The target was the DNA repair protein MmcB-related protein from Alphaproteobacteria.

Target sequence: MSNASATPKDKQITNYLSAERITKAVASFFQEMGDATLSEFTLKTGRRVDLIALSRSQHITIVEVKSSLTDFSSDKKWQNYLDWADQFYFAVAENFPVERLADEMRCGILITDGFDTHILREAPLRKLPTQRRTHLIRRLAFAAMTRLSA

Starting minibinder sequence: MITFPIPPILERSGEPPREVDGSEPREVATVADYVAYADEVRRRHGAEPRDILVLNFVTPDGREERALLMDDGDPAAAVRRILARRGVTLPDE

Modelled complex:
């Protein structure tokens, strides 16, 4: 319980990561596997995803970054993303209460320390219909090319 | 010298994160010794290959760092990567 030899510095060994840093680390994770990534991408439904990854085989993964359970429990909007990706992950920092995410069989879990990312739970594969995949890839290409000019 | 002043955490899908006892010695000077520390923690606590070990360590220049380590086929390379990304170089042996 108490750290009898602790200084304020020793008690501050906590890993806090901003949503931005989690997103960057997870983007790097997918990029190292050869995927292209785009952050804050807007689906045709108007909903903005935190991160989307496209593999060379046209596999599409959506990632939702979570820093608190309040967002998870009070807002179920992540379920709307399930129809727009082949796989869906929550991405969290270490020591996040991941057991609370385990009640959903439709998502995977990525854990990051801000540098490296690992799959704690593999996302189930739910293959996108061909027309939806093609439409998404067109929208991704346009969005990415537009951002390259910025 | 890298030190491990705070217990590591073992992460497994479907379970709460679990703080576990570290290994001895709690100071390491080489990549091989860092690997040995992590391997002993995993062995002592029955870690499975898919479990993720969270290591809490202090760099030689006093910075507090956390790193994720998973059992893969090349733990020395994983440790070198962990250390390099945090600006740390240790001899292999």
């Amino acid at each position: 319980m108490s750290n009898a030899s602790a200084t304020p510095k020793d008690k501050q060994i906590t890993n806090y990561l901003s949503a931005e840093r989690i997103t960057k680390a997870v983007a790097s994770f997918f990029q190292e596997m050869g995927d292209a990534t785009l952050s804050e991408f807007t689906l045709k439904t108007g909903r903005r995803v935190d991160l989307i990854a496209l593999s060379r085989s046209q596999h599409i993964t959506i990632v939702e970054v979570k820093s608190s359970l309040t967002d998870f429990s009070s807002d179920k909007k992540w379920q709307n993303y399930l129809d727009w990706a082949d796989q869906f992950y929550f991405a969290v920092a270490e020591n996040f209460p991941v057991e609370r995410l385990a009640d959903e069989m439709r998502c995977g879990i990525l854990i990051t320390d801000g540098f490296d990312t690992h799959i704690l739970r593999e996302a189930p594969l739910r293959k996108l219909p061909t027309q939806r995949r093609t439409h998404l890839i067109r929208r991704l290409a346009f969005a990415a090319m537009t951002r390259l000019s910025a | 010298m890298i030190t491990f002043p705070i217990p590591p955490i073992l992460e497994r899908s479907g379970e709460p994160p679990r703080e576990v006892d570290g290994s001895e010695p709690r100071e390491v000077a080489t990549v091989a010794d860092y690997v040995a520390y992590a391997d002993e923690v995993r062995r002592r606590h029955g870690a499975e290959p898919r479990d993720i070990l969270v290591l809490n360590f202090v760099t030689p220049d006093g910075r507090e760092e956390r790193a994720l380590l998973m059992d893969d086929g090349d733990p020395a390379a994983a440790v070198r990567r962990i250390l390099a990304r945090r600006g740390v170089t240790l001899p292999d042996e």

All structures and binding effects described here were predicted by computation, and none was measured.

In step 1, the binder substitutions V54→I/E93→R were predicted to weaken binding greatly. On the binder's second strand, I54 rested against target E94 as valine had, while loop position 93 made no stable contact with either side chain. Binder E11 lost its packing against target I111. These small changes did not readily explain so large an effect, and the parent sequence was kept.

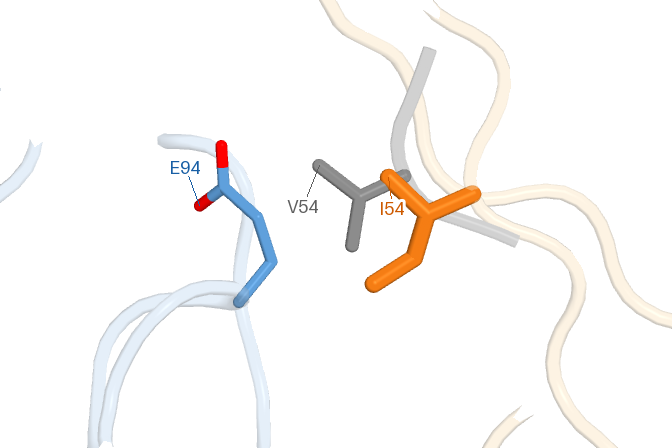
V54→I beside target E94, with the old side chain in gray, the new one in orange and target residues in blue. The close-ups each come from a single predicted structure, whose polar contacts are dashed; the description keeps to bonds found in a majority of the models.

Step 2, E15→S/V54→I, was disfavored by the calculation. The serine gave up a marginal loop contact with target V98 and E99, and I54 still lay against target E94. The binder shifted, separating its E11 from target I111 and breaking the salt bridges from its R81 and R85 to target E32. Both V54→I variants thus lost the I111 contact, suggesting that the extra methyl group disturbed the fit, although it was never tested alone.

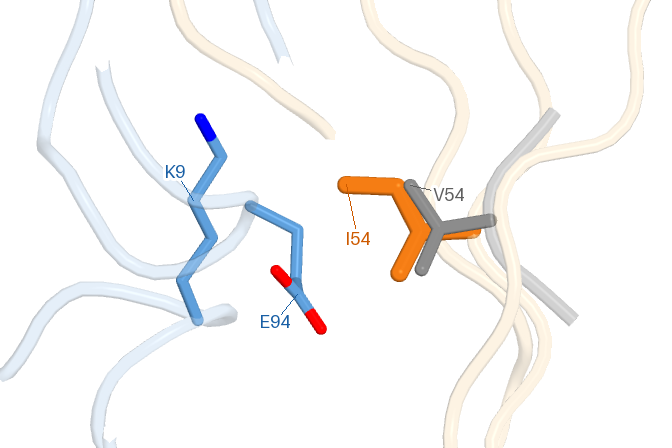
V54→I with target K9 and E94.

With E64→D/R81→H in step 3, predicted binding was weaker. Shortening binder residue 64, on the third strand, removed a faint contact with target Q12 and I13. R81, on the binder's second helix, had formed salt bridges with target E32 and D116; the histidine instead met target H59 and L125 in a different binding pose. Being shorter and mostly uncharged, histidine was probably a poor partner for the acidic pair.

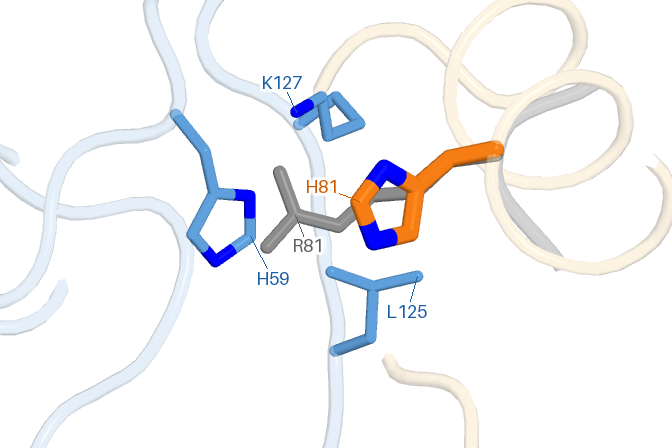
R81→H with target H59, L125 and K127, the old binder superposed on the new pose.

The step 4 variant, I6→M/P16→K/E65→D, was predicted to bind much more weakly, and its position on the target was uncertain. In the parent sequence, loop residues I6 and P16 had packed against target I13 and E99, respectively, whereas strand residue E65 had no lasting contact. Lysine might have complemented target E99, but losing proline may have loosened the binder loop.

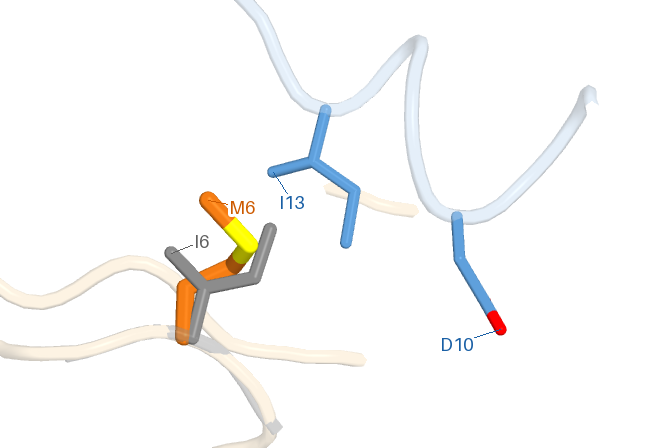
I6→M with target D10 and I13, the variant superposed on the parent pose.

In step 5, E15→Y/P16→K/R86→L was expected to reduce affinity sharply, and no reliable complex emerged. Besides altering adjacent loop residues near target E99, it removed a helix arginine that had paired with target D113 and lain against target F115. Leucine could in principle cover the aromatic ring but could not supply the salt bridge.

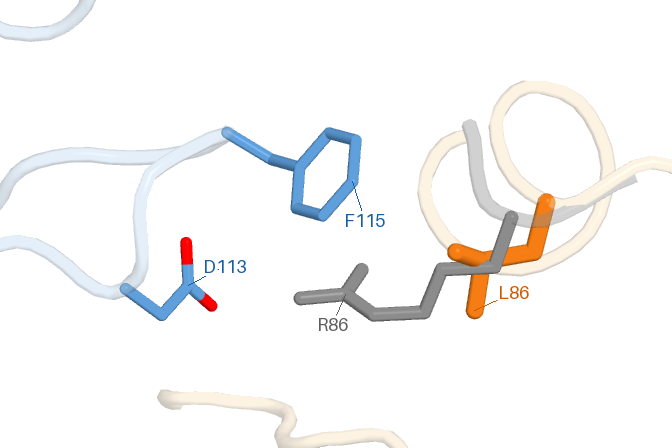
R86→L with target D113 and F115, the variant superposed on the parent pose.

The calculation strongly disfavored step 6, I9→T/S13→K/E64→R, and could not place the binder with confidence. I9, on the binder's first strand, had packed against target N95, and loop residue S13 against target L120; binder E64 had only grazed the target. A long, charged lysine may have fitted poorly beside the leucine, but its effect could not be separated from the others.

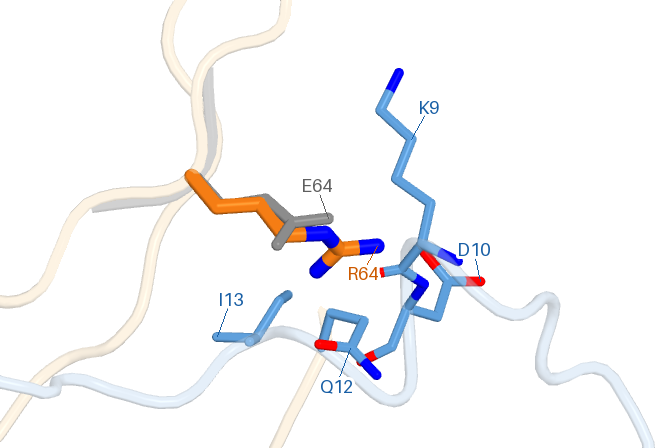
E64→R with target K9, D10, Q12 and I13, the variant superposed on the parent pose.

For P16→M/R66→P/R81→I in step 7, predicted binding was far weaker, with no dependable pose. Binder R66 had contacted target N15 and formed a salt bridge with target E94. That bridge and those of binder R81 became impossible, and the proline beside target E99 was replaced. Proline at binder position 66, lacking a backbone NH, may also have distorted the third strand.

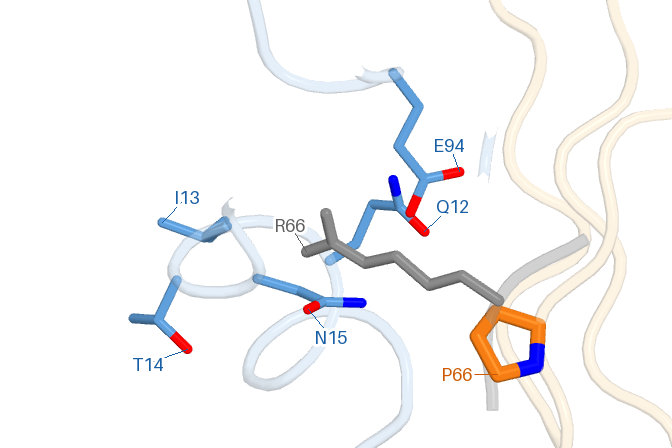
R66→P with target Q12, I13, T14, N15 and E94.

Step 8 introduced S13→T/N56→H/E65→D and was expected to reduce affinity greatly. Of these binder positions, only 13 had made a firm contact, with target L120; N56, on the second strand, had merely brushed target I13. The binding mode became uncertain, and the parent's contacts offered no clear reason for such a loss.

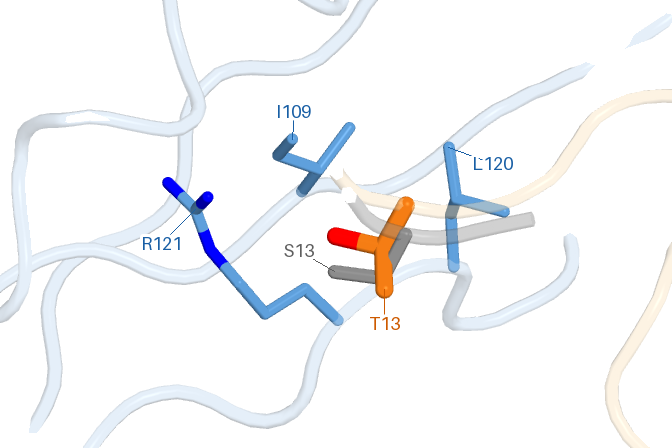
S13→T with target I109, L120 and R121.

In step 9, E64→R/L68→F was strongly disfavored by the calculation, leaving the pose unresolved. Binder E64 was peripheral, but L68, on the same strand, had nestled against target I111, T112, D113 and H118 and made a backbone hydrogen bond to D113. A rigid aromatic ring may have been too bulky for this enclosed site.

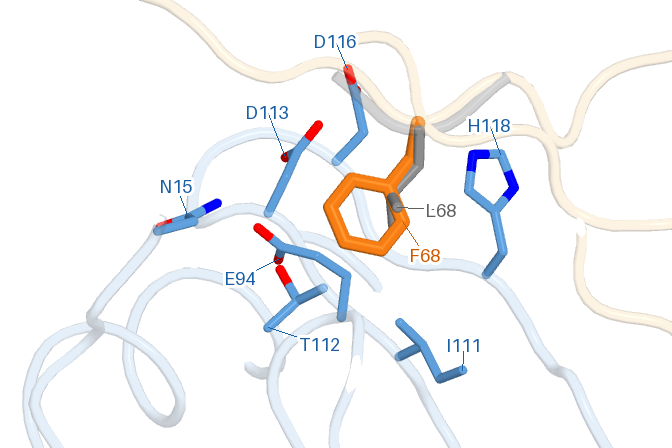
L68→F with target E94, I111, T112, D113 and H118, the variant superposed on the parent pose.

Predicted binding was much weaker for I9→L/R81→G in step 10, which also lacked a trustworthy pose. Leucine reshaped the side chain that had met target N95. Glycine removed the positive charge facing target E32 and D116, like both earlier substitutions at binder position 81, and could also have destabilized the helix.

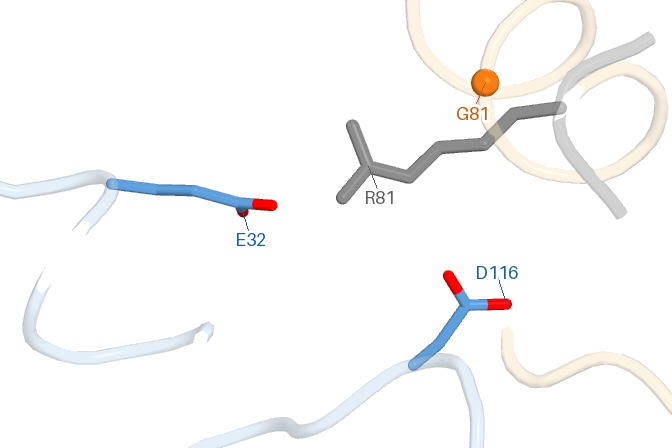
R81→G with target E32 and D116.

The step 11 variant, S13→G/V54→S/L68→K, was predicted to bind far more weakly and could not be positioned reliably. Glycine left no side chain to meet target L120, and serine offered less packing surface to target E94. Lysine, despite the nearby target D113, may have been costly to bury against target I111 and H118.

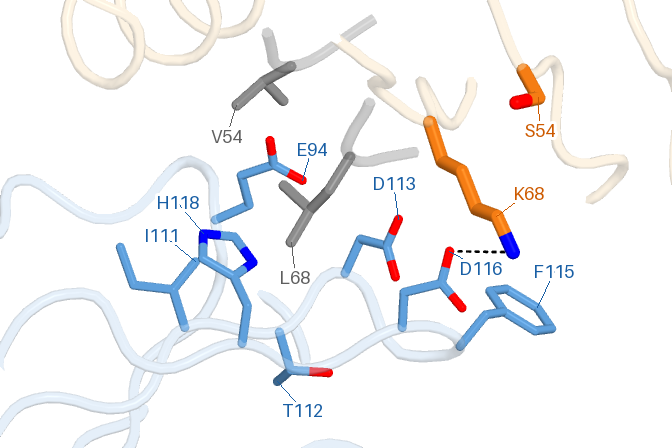
L68→K and V54→S with target E94, I111, D113 and H118.

In step 12, E15→P/E64→R/E65→L was expected to reduce affinity substantially, again without a well-defined complex. None of these binder glutamates had made more than a glancing contact, so lost contacts did not explain the result. Removing three negative charges or constraining the loop may have mattered.

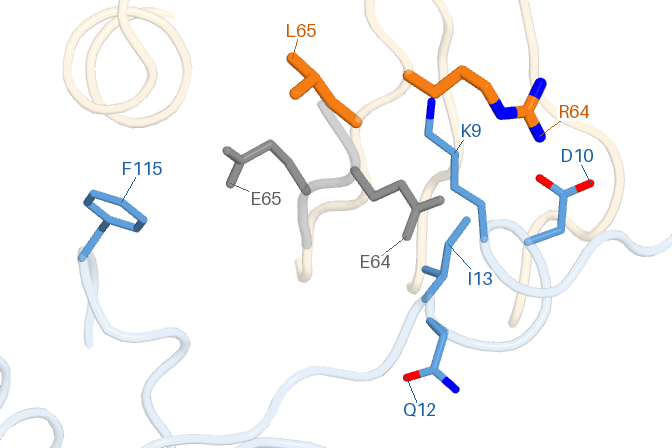
E64→R and E65→L with target K9, D10, Q12, I13 and F115, the variant superposed on the parent pose.

Step 13, E11→D/R66→Y, was heavily disfavored by the calculation and yielded no credible pose. E11, on the binder's first strand, had hydrogen-bonded to the backbone of target N95 and packed against target I111, which the shorter aspartate might not reach. Tyrosine could not replace the salt bridge to target E94. The starting design remained the parent sequence.

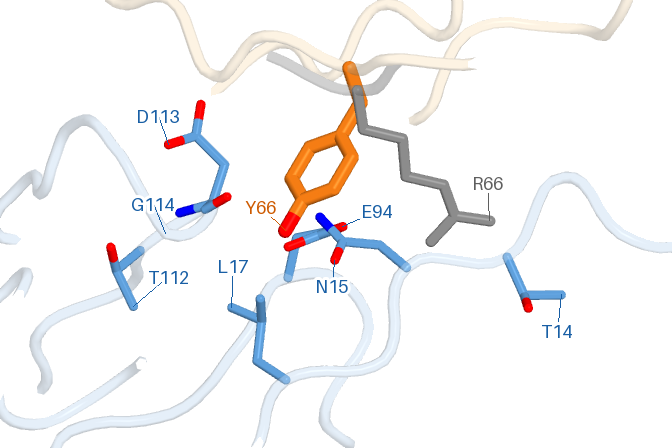
R66→Y with target N15, E94, T112 and D113, the variant superposed on the parent pose.

In step 14, E11→L/S13→A/R85→K was predicted to bind more tightly. Binder L11 gave up the hydrogen bond to target N95 but kept the contact with target I111, now a match of two hydrophobic side chains. Binder A13 packed against target R121 as well as L120. On the second helix, K85 preserved the arginine's packing and backbone hydrogen bond with target F115 and its salt bridge to target D116. Neither binder K85 nor R81 still paired with target E32, so those bridges appeared dispensable. Better nonpolar packing was a plausible source of the gain, though no substitution was isolated. This variant became the parent sequence.

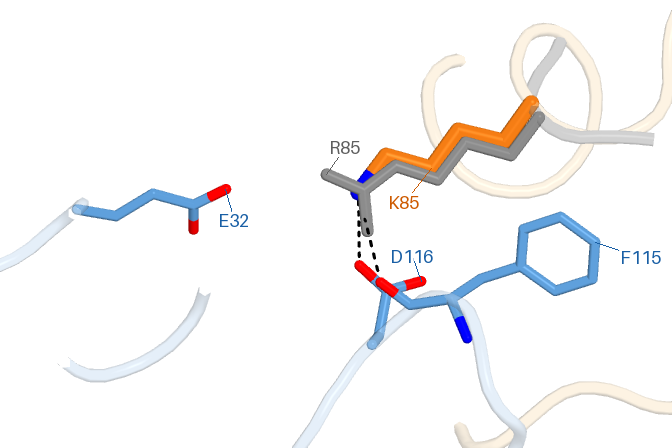
R85→K with target E32, F115 and D116.

Step 15, P17→A/L68→V, was favored by the calculation over the new parent sequence. Binder loop residue P17 had skimmed target residues 96–99, and alanine retained only a light touch on V98 and E99. Binder V68 lost leucine's contacts with target I111 and T112, gained one with D116, and kept those with E94, D113 and H118, including the backbone hydrogen bond to D113. A compact, strand-favoring valine may have seated more easily, although P17→A could also have contributed. Both substitutions were retained.

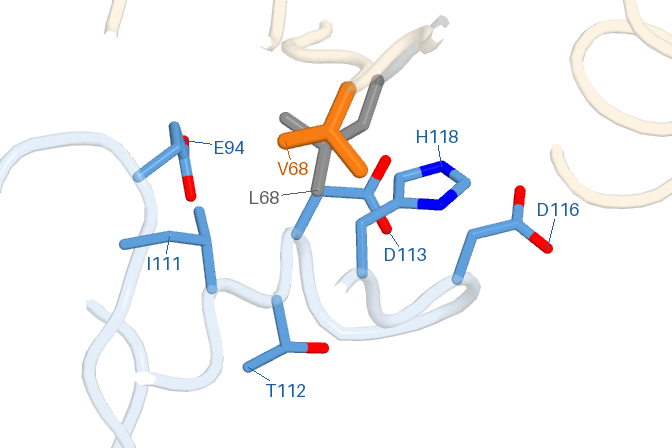
L68→V with target E94, I111, T112, D113, D116 and H118.

The best design, E11→L/S13→A/P17→A/L68→V/R85→K, had a confidently modelled interface and was predicted to bind far more tightly than the starting design.

Final sequence: MITFPIPPILLRAGEPAREVDGSEPREVATVADYVAYADEVRRRHGAEPRDILVLNFVTPDGREERAVLMDDGDPAAAVRRILAKRGVTLPDE

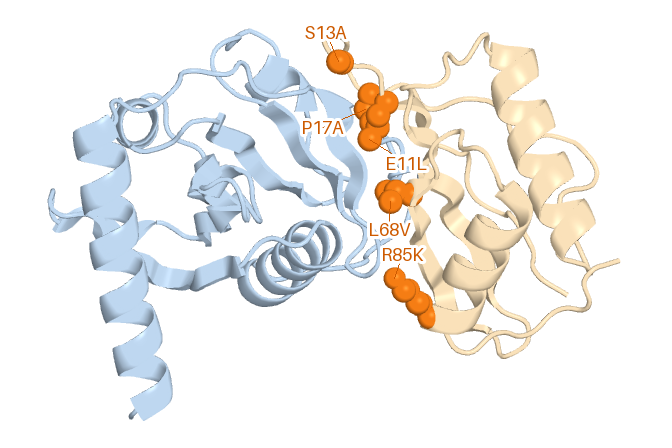
The final complex, with the target in pale blue, the binder in pale orange and side chains differing from the start as orange spheres.

Overall, the predictions favored modestly sized nonpolar side chains against the target's strands: binder L11 on target I111, A13 on L120 and R121, and I52 on I111, H118 and L120. Binder V68 and M70 also covered target H118, while backbone atoms of target D113 and I119 hydrogen-bonded with binder V68 and R50, respectively. Binder V54 and P16 packed against target E94 and E99. The target's acidic loop residues called for long, positive partners: binder R66 for E94, R81 and K85 for D116, and R86 for D113, with the last two binder residues also resting on target F115.

The calculation disfavored variants that removed the positive charge at binder position 66, 81 or 86, placed an aromatic or charged residue at 68, put lysine, threonine or glycine at 13, or replaced P16, V54 or E64. Because every substitution was made in combination, these preferences remained inferences rather than established effects of single residues.